Variants of a minibinder against phosphatase phospho2

The target is phosphatase phospho2 from Clupeocephala.

Target sequence: MKTLMVFDFDHTVVDDNSDTWVIRCLPGQTLPDSVKNSYRKGHWTEFMGRVMNYIGDQEVSPDRVRSVMETIPFTAGMTDLLTFISEHKSTIDCIVISDSNTMFIDWILRASGLQAAVDQVFTNPAKFNELGYMEVQCYHSHDCDRCPVNLCKKKVLELYLSEQADGGVEYERIFYVGDGGNDLCPTSCLRGHDVAMPRKGYTLEKLLARLEGQEDKASLRAKVIAWSSGTEVLEELKASMQS

Starting binder: MKYKIKSENFEKEFIKFFRWALKKYGSEESYKELLKLLKEVFASLSPEETKEAIKILKDKFSGEFDIEHLLFLLF

In silico complex, binder last:
Amino acid sequence: MKTLMVFDFDHTVVDDNSDTWVIRCLPGQTLPDSVKNSYRKGHWTEFMGRVMNYIGDQEVSPDRVRSVMETIPFTAGMTDLLTFISEHKSTIDCIVISDSNTMFIDWILRASGLQAAVDQVFTNPAKFNELGYMEVQCYHSHDCDRCPVNLCKKKVLELYLSEQADGGVEYERIFYVGDGGNDLCPTSCLRGHDVAMPRKGYTLEKLLARLEGQEDKASLRAKVIAWSSGTEVLEELKASMQS
Amino acid sequence: MKYKIKSENFEKEFIKFFRWALKKYGSEESYKELLKLLKEVFASLSPEETKEAIKILKDKFSGEFDIEHLLFLLF
Repeated sequence: MKTLMVFDFDHTVVDDNSDTWVIRCLPGQTLPDSVKNSYRKGHWTEFMGRVMNYIGDQEVSPDRVRSVMETIPFTAGMTDLLTFISEHKSTIDCIVISDSNTMFIDWILRASGLQAAVDQVFTNPAKFNELGYMEVQCYHSHDCDRCPVNLCKKKVLELYLSEQADGGVEYERIFYVGDGGNDLCPTSCLRGHDVAMPRKGYTLEKLLARLEGQEDKASLRAKVIAWSSGTEVLEELKASMQS
Repeated sequence: MKYKIKSENFEKEFIKFFRWALKKYGSEESYKELLKLLKEVFASLSPEETKEAIKILKDKFSGEFDIEHLLFLLF
């Protein structure tokens, strides 16, 4: 019987926002108002495309972007947690579902040596073109009106679980570890013996507390255990494996 | 500056202002006007009022609106 660990990335695995961390590669570490004003509500990935285009226009090399992204701090205790996961792959599957992109997440995980912990990363595809500009695309299209246009984390998790079940894999327990508002919808995929793990002091914690307080039967079935560090998540993971 | 926030009761007045602003300008089509308004308002605040406003946004609005994206766009 296997455990599934599902992670958000920004403010969860790493202790900052990768999409805003990248600005550190610019001279002056700021975006002009003309770029900022191009944002359309709910279209963050398109906005990141314009940010990365601006970075390319400033002649910032892909190597410079990579070196900056590799400096993003991991959340306290996450390296211990991911190391433990990497040592227990026979019983623990691990996925990341993120609004970041494939280039950022791949660089960050590889730089720390933690890529072996993560079986699959579901995120916006990104690549550098021949001119040295990073292009980023939305992960998929979807009809959910509650999620950003690039990615519905609930649909990603549903499909993943369906595909695993088709392959004969069923999880005894699922941990969903996240911090943000986009992590609320996927918690509806969790069963009564699964665990939603919102980061303490962040948006997901507040949203889940509202659902529990309203006693809505169509809402959350899972246990809710808030965390401040990856060490606390690791303690919950270990405790579940002993029972 | 188009809007004045009374300093004696800053928290209540800022919450009232921000809810009004979201109601008027919170749509996809009007979001640029929201950002322009908020930039003007934050420019009129003291450093202490700015810290309080950011705290209020995080404490009261984080579930309704992406405050991290908003703050990034404003500053």

All structures and binding outcomes here are computed predictions, not measurements.

Candidate 1. The starting binder serves as the first reference. Its Leu73, in helix 4, rests against target Lys36, Tyr39 and Phe47. What does the mutation Leu73Gln do?

Result: Computed binding falls steeply, and the binder cannot be placed reliably. A polar amide probably suits this largely hydrophobic patch poorly.

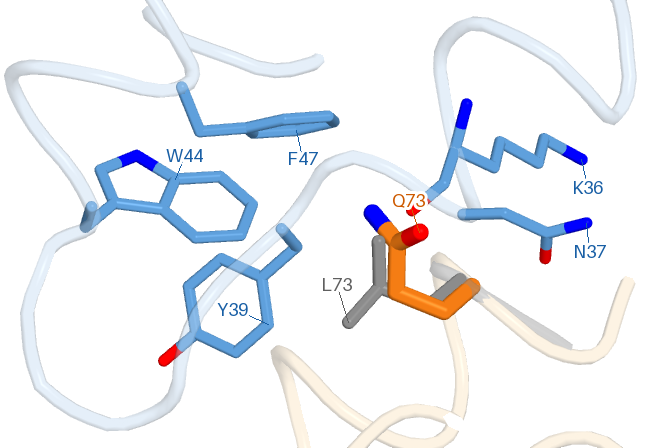
Leu73Gln, overlaid on the reference pose near target Lys36, Tyr39 and Phe47, with the old side chain gray, the new one orange and target residues blue. In every panel, a dashed line is a polar contact in that particular model; the description keeps to bonds found in a majority of the models.

Candidate 2. Binder Lys39, in helix 2, forms a salt bridge with target Asp33 and hydrogen-bonds to Asn37. Binder Phe72, in helix 4, nestles among target Thr20, Ile23, Leu31, Trp44 and Phe47. How does Lys39His + Phe72Tyr fare?

Result: It is predicted to bind more weakly, with an uncertain placement. Losing a charge or burying a hydroxyl could be responsible, but the mutations cannot be separated.

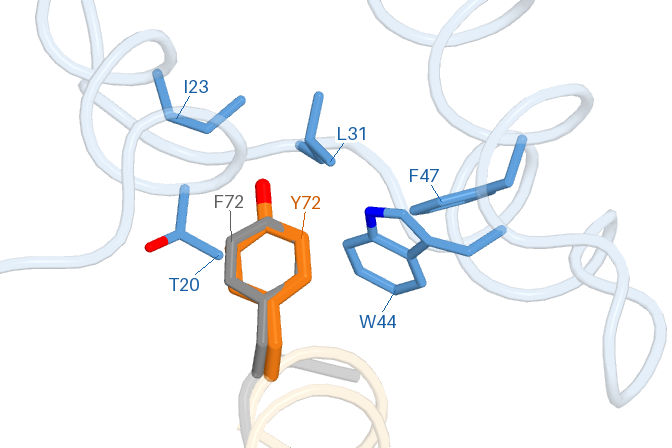
Phe72Tyr among target Thr20, Ile23, Leu31, Trp44 and Phe47.

Candidate 3. Binder Glu68, in helix 4, touches and hydrogen-bonds to target His11 and Asn17, close to the like charge of Asp16. What follows from Glu68Gln?

Result: Computed binding drops sharply, and no dependable pose emerges. The carboxylate seems to matter despite its acidic neighbor.

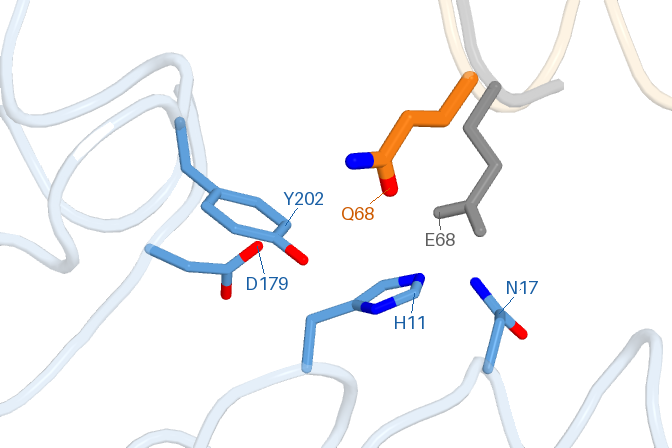
Glu68Gln near target His11, Asn17, Asp179 and Tyr202.

Candidate 4. What if Glu68Tyr replaces that same partner of target His11 and Asn17 with a ring?

Result: Computed binding goes down. The tyrosine lies against target Tyr202 instead, and binder Lys58 and Ser62 lose their hydrogen bonds to target Lys206. The ring apparently cannot make up for the polar contacts.

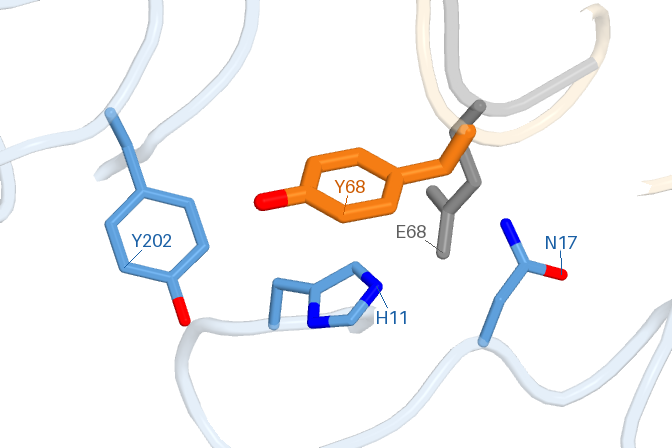
Glu68Tyr near target His11, Asn17 and Tyr202.

Candidate 5. Binder Lys39 engages target Asp33 and Asn37, while binder Gly63, in a loop, only grazes target Thr203, Leu207 and Arg210. What does Lys39Arg + Gly63Ala do?

Result: This candidate is predicted to bind more tightly and becomes the reference. The arginine keeps the Asn37 hydrogen bond, though not the salt bridge here, and the alanine settles against Leu207. Added hydrophobic contact may help, but neither mutation can be credited alone.

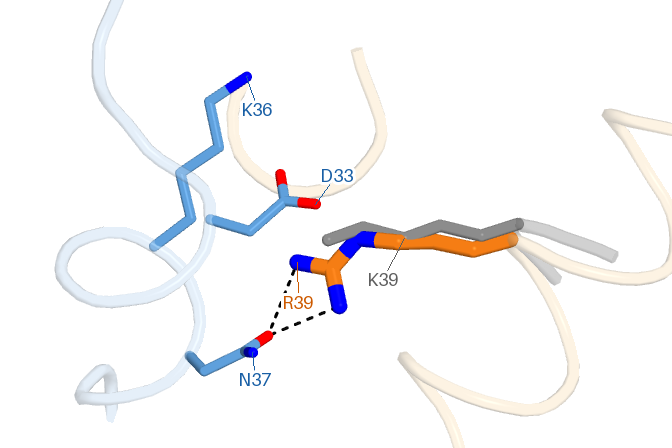
Lys39Arg beside target Asp33, Lys36 and Asn37.

Candidate 6. Binder Lys58, in helix 3, hydrogen-bonds through its backbone to target Lys206. How does Lys58Gly compare?

Result: Computed binding is about the same, and the reference stays. Glycine makes the same backbone bond, which likely explains why the side chain is dispensable.

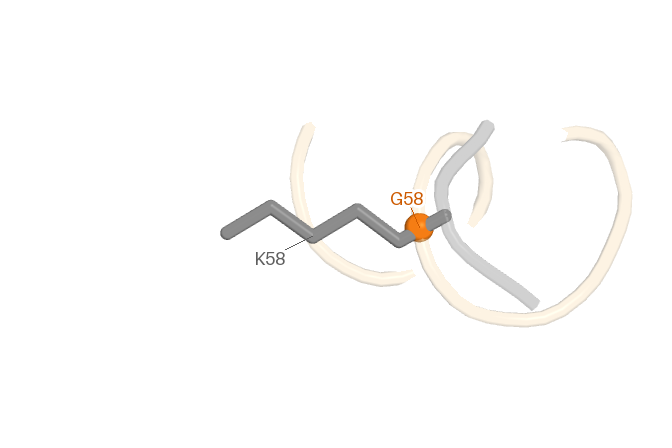
Lys58Gly in the binder.

Candidate 7. Binder Arg39 hydrogen-bonds to target Asn37, and the backbone of the binder's terminal Phe75 to target Lys36. What comes of Arg39Pro + Phe75Val?

Result: The pair is predicted to bind more weakly. Valine keeps the backbone bond and binder Phe65 gains contact with target Lys41, but proline has no lasting partner. Proline may also strain helix 2, though its effect is not isolated.

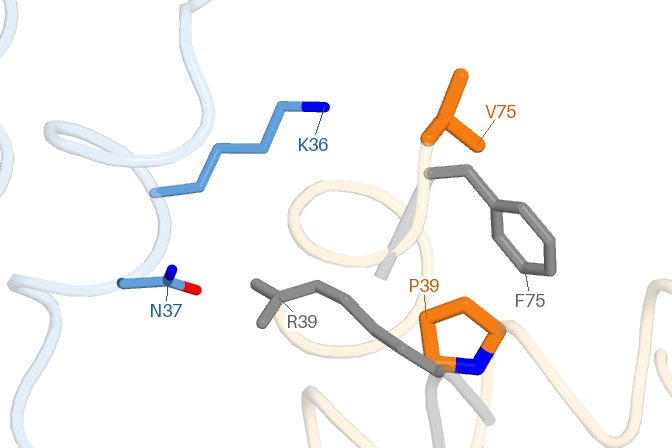
Arg39Pro + Phe75Val with target Lys36 and Asn37.

Candidate 8. Binder His69, in helix 4, leans on target Trp44. What does His69Lys change?

Result: Predicted binding holds level, and the mutation is not kept. Lysine also lies against Trp44, so the histidine ring appears unnecessary for that contact.

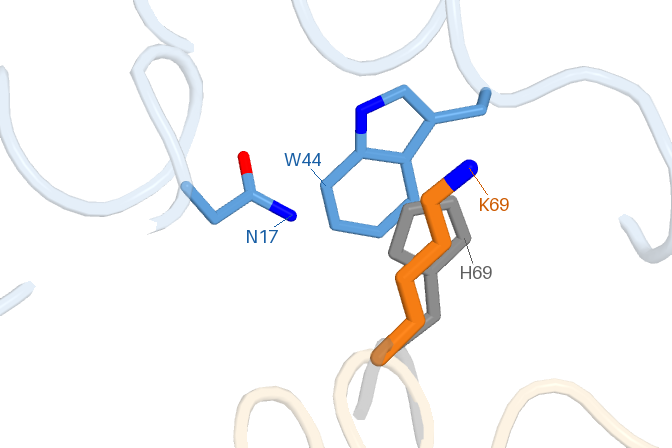
His69Lys beside target Asn17 and Trp44.

Candidate 9. How does His69Leu fare at the same contact with target Trp44?

Result: Computed binding goes down. Leucine touches target Tyr39 as well as Trp44, but binder Glu68 loses its hold on target Asn17. That loss may outweigh the added packing.

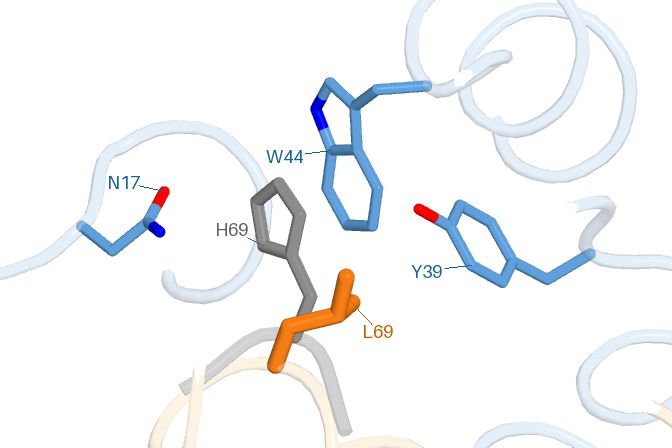
His69Leu beside target Asn17, Tyr39 and Trp44.

Candidate 10. Binder Leu73 sits against target Lys36, Tyr39 and Phe47. What happens with Leu73Phe?

Result: The binder is predicted to bind more weakly. The ring also reaches target Trp44, and binder Glu28 and Phe65 meet target Lys41. However, binder Arg39 and Phe75 lose their hydrogen bonds, and binder Glu68 is no longer close to target Asp16. The extra bulk probably shifts the fit.

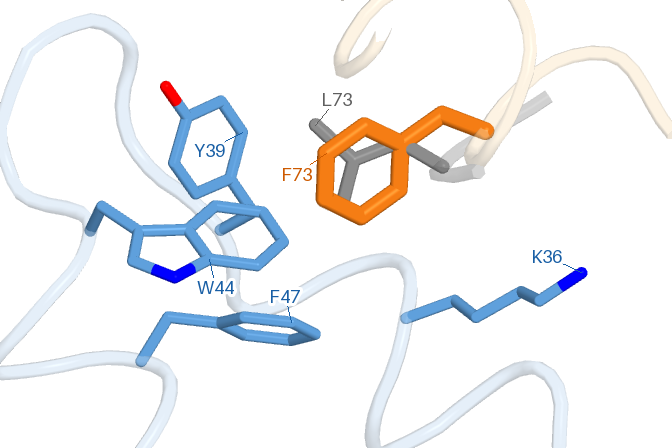
Leu73Phe among target Lys36, Tyr39, Trp44 and Phe47.

Candidate 11. Ser27, in a binder loop, only brushes target Lys41. What is the effect of Ser27Asp?

Result: Computed binding hardly moves, so the reference stands. The aspartate remains marginal to Lys41, presumably too poorly placed to pair with its charge.

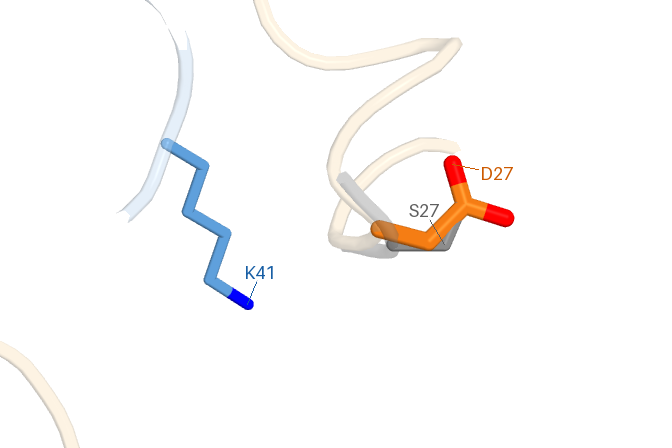
Ser27Asp near target Lys41.

Candidate 12. Binder Asp59, in helix 3, scarcely reaches target Lys206, while binder Glu68 bonds to target His11 and Asn17. How does Asp59Glu + Glu68Gln compare?

Result: It is predicted to bind far more weakly. The new glutamate stays peripheral, and the glutamine retains only the His11 hydrogen bond. Glu68Gln is the likely cause, given its effect alone in candidate 3.

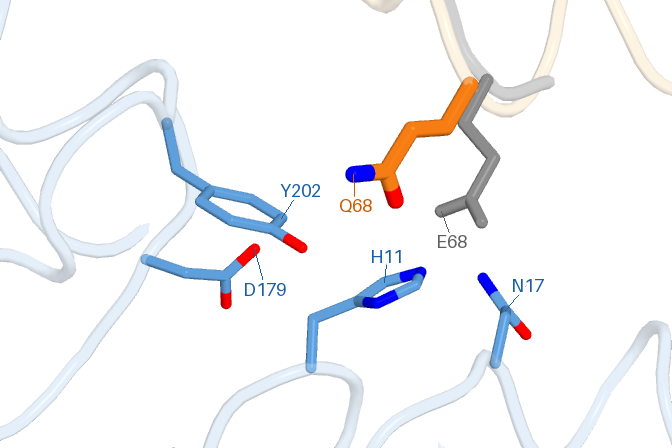
Glu68Gln with target His11, Asn17, Asp179 and Tyr202.

Candidate 13. Binder Lys32, in helix 2, makes glancing contact with target Asn37. What does Lys32Val do?

Result: Computed binding goes up, making this the reference. Valine fits against Asn37, and binder Phe65 comes into contact with target Lys41. A compact nonpolar side chain may let the surfaces sit closer.

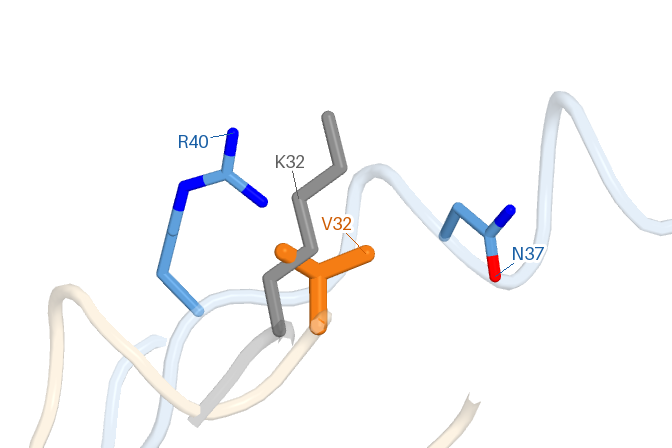
Lys32Val beside target Asn37 and Arg40.

Candidate 14. The backbone of binder Gly26, in helix 1, hydrogen-bonds to target Lys41. What follows from Gly26Ser?

Result: Predicted binding is essentially unchanged, and glycine stays. Serine only skims Lys41, suggesting that this hydrogen bond contributes little.

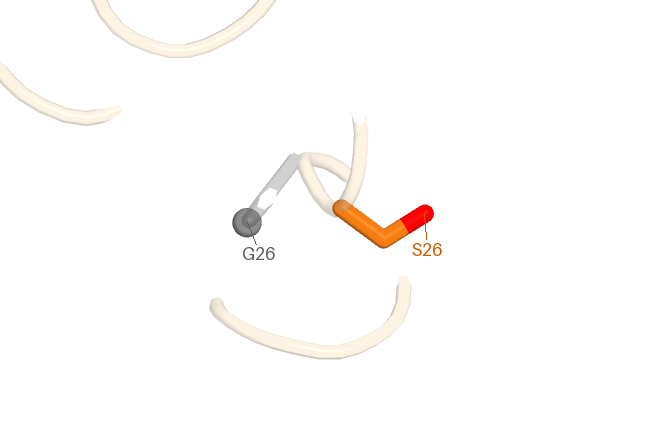
Gly26Ser in the binder.

Candidate 15. Binder Glu68 holds target His11 and Asn17 near Asp16. What does the charge reversal Glu68Lys do?

Result: Computed binding goes down by a large margin. Lysine touches His11 and forms a salt bridge with target Asp179, but the original hydrogen bonds vanish. So do the links from binder Ser62 and Glu64 to target Lys206 and Arg210, respectively. The new ion pair apparently cannot replace this network.

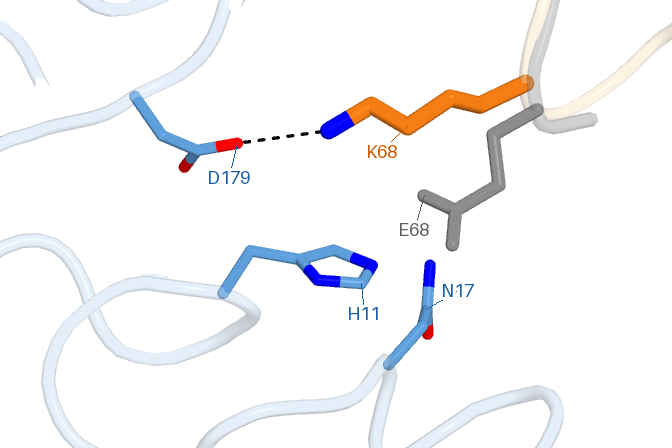
Glu68Lys near target His11, Asn17 and Asp179.

Candidate 16. Binder Val32 rests against target Asn37. How does Val32Asn fare?

Result: It is predicted to bind more weakly. Asparagine keeps the contact and adds a hydrogen bond to the Asn37 backbone, while binder Phe65 leaves target Lys41. The new bond may not repay the cost of stripping water from an amide.

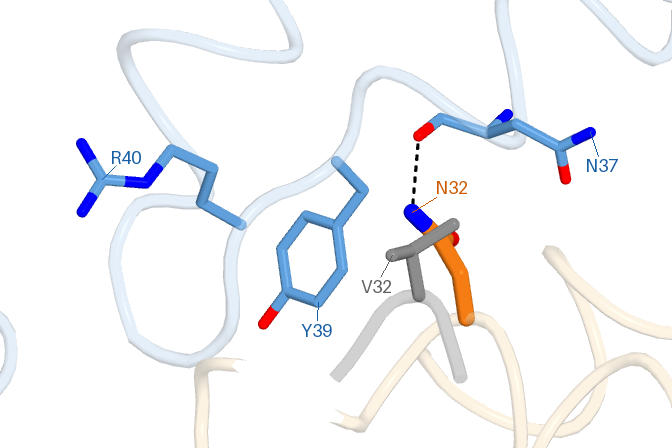
Val32Asn beside target Asn37, Tyr39 and Arg40.

Candidate 17. Phe65, in a binder loop, lies against target Lys41. What happens with Phe65Glu?

Result: Computed binding rises, and this candidate becomes the reference. Glutamate forms a salt bridge with Lys41, which probably suits that charged residue better than an aromatic contact does.

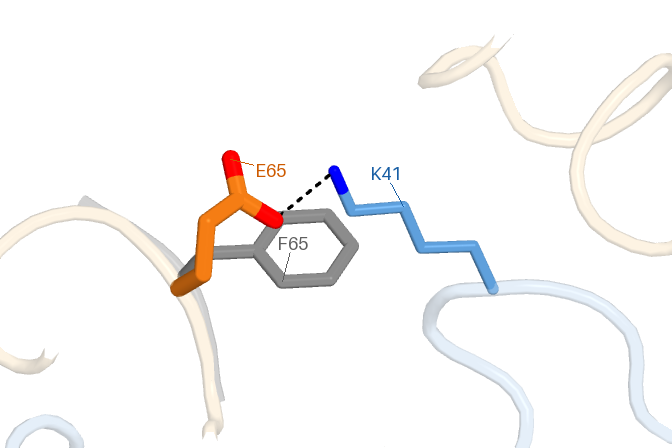
Phe65Glu beside target Lys41.

Candidate 18. Binder Glu13, in helix 1, has no consistent target contact, while binder Tyr31, in helix 2, presses against target Tyr39 and Lys41. What does Glu13Asn + Tyr31Asn do?

Result: Computed binding goes down. Binder Asn31 reaches only Tyr39. Binder Glu29 gains contact with target Arg40 and a backbone bond with Lys41, but binder Glu28 loses its salt bridge to Arg40 and its hydrogen bond to target His43. Removing the ring is the likelier cause, though it is not tested alone.

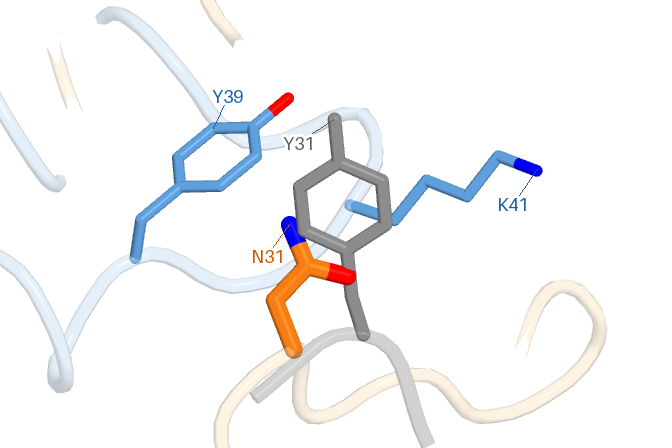
Tyr31Asn beside target Tyr39 and Lys41.

The best design overall is candidate 17, carrying Lys32Val + Lys39Arg + Gly63Ala + Phe65Glu. It is predicted to bind far more tightly than the start, with a confidently modelled interface in which binder Arg39 does form a salt bridge with target Asp33.

Final binder: MKYKIKSENFEKEFIKFFRWALKKYGSEESYVELLKLLREVFASLSPEETKEAIKILKDKFSAEEDIEHLLFLLF

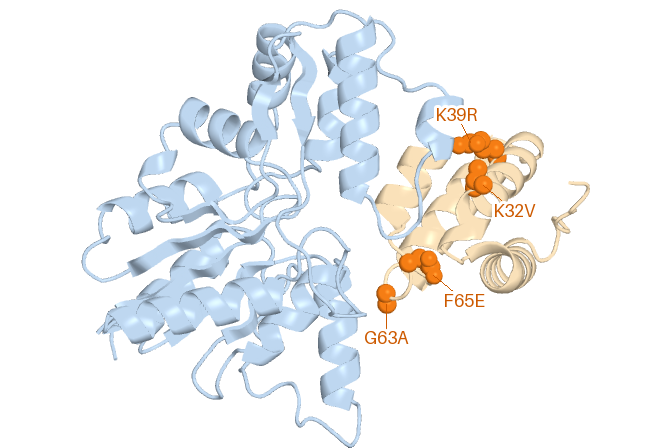
The final complex, with the target pale blue, the binder pale orange and side chains that differ from the start as orange spheres.

The predictions favor a binder anchored by helix 4. Its Phe72 and Leu73 cover the hydrophobic surface around target Phe47, and leucine beats both a polar and a bulkier replacement at 73. Binder position 68 calls for glutamate, bonded to target His11 and Asn17, over glutamine, tyrosine or lysine. At binder position 69, histidine and lysine both suit target Trp44, whereas leucine lowers computed binding.

Around this core, the predictions favor acidic binder residues facing the target's basic ones: Glu28 with Arg40, Glu64 with Arg210 and Glu65 with Lys41. They also favor a compact valine at binder position 32, over lysine or asparagine, and Arg39 together with Ala63. Binder positions 26, 27 and 58 tolerate the mutations tried. On the less certain evidence of paired mutations, avoid histidine or proline at 39, tyrosine at 72 and asparagine at 31. Be wary, too, of gaining one contact at the expense of established hydrogen bonds, a trade that repeatedly accompanies weaker predicted binding.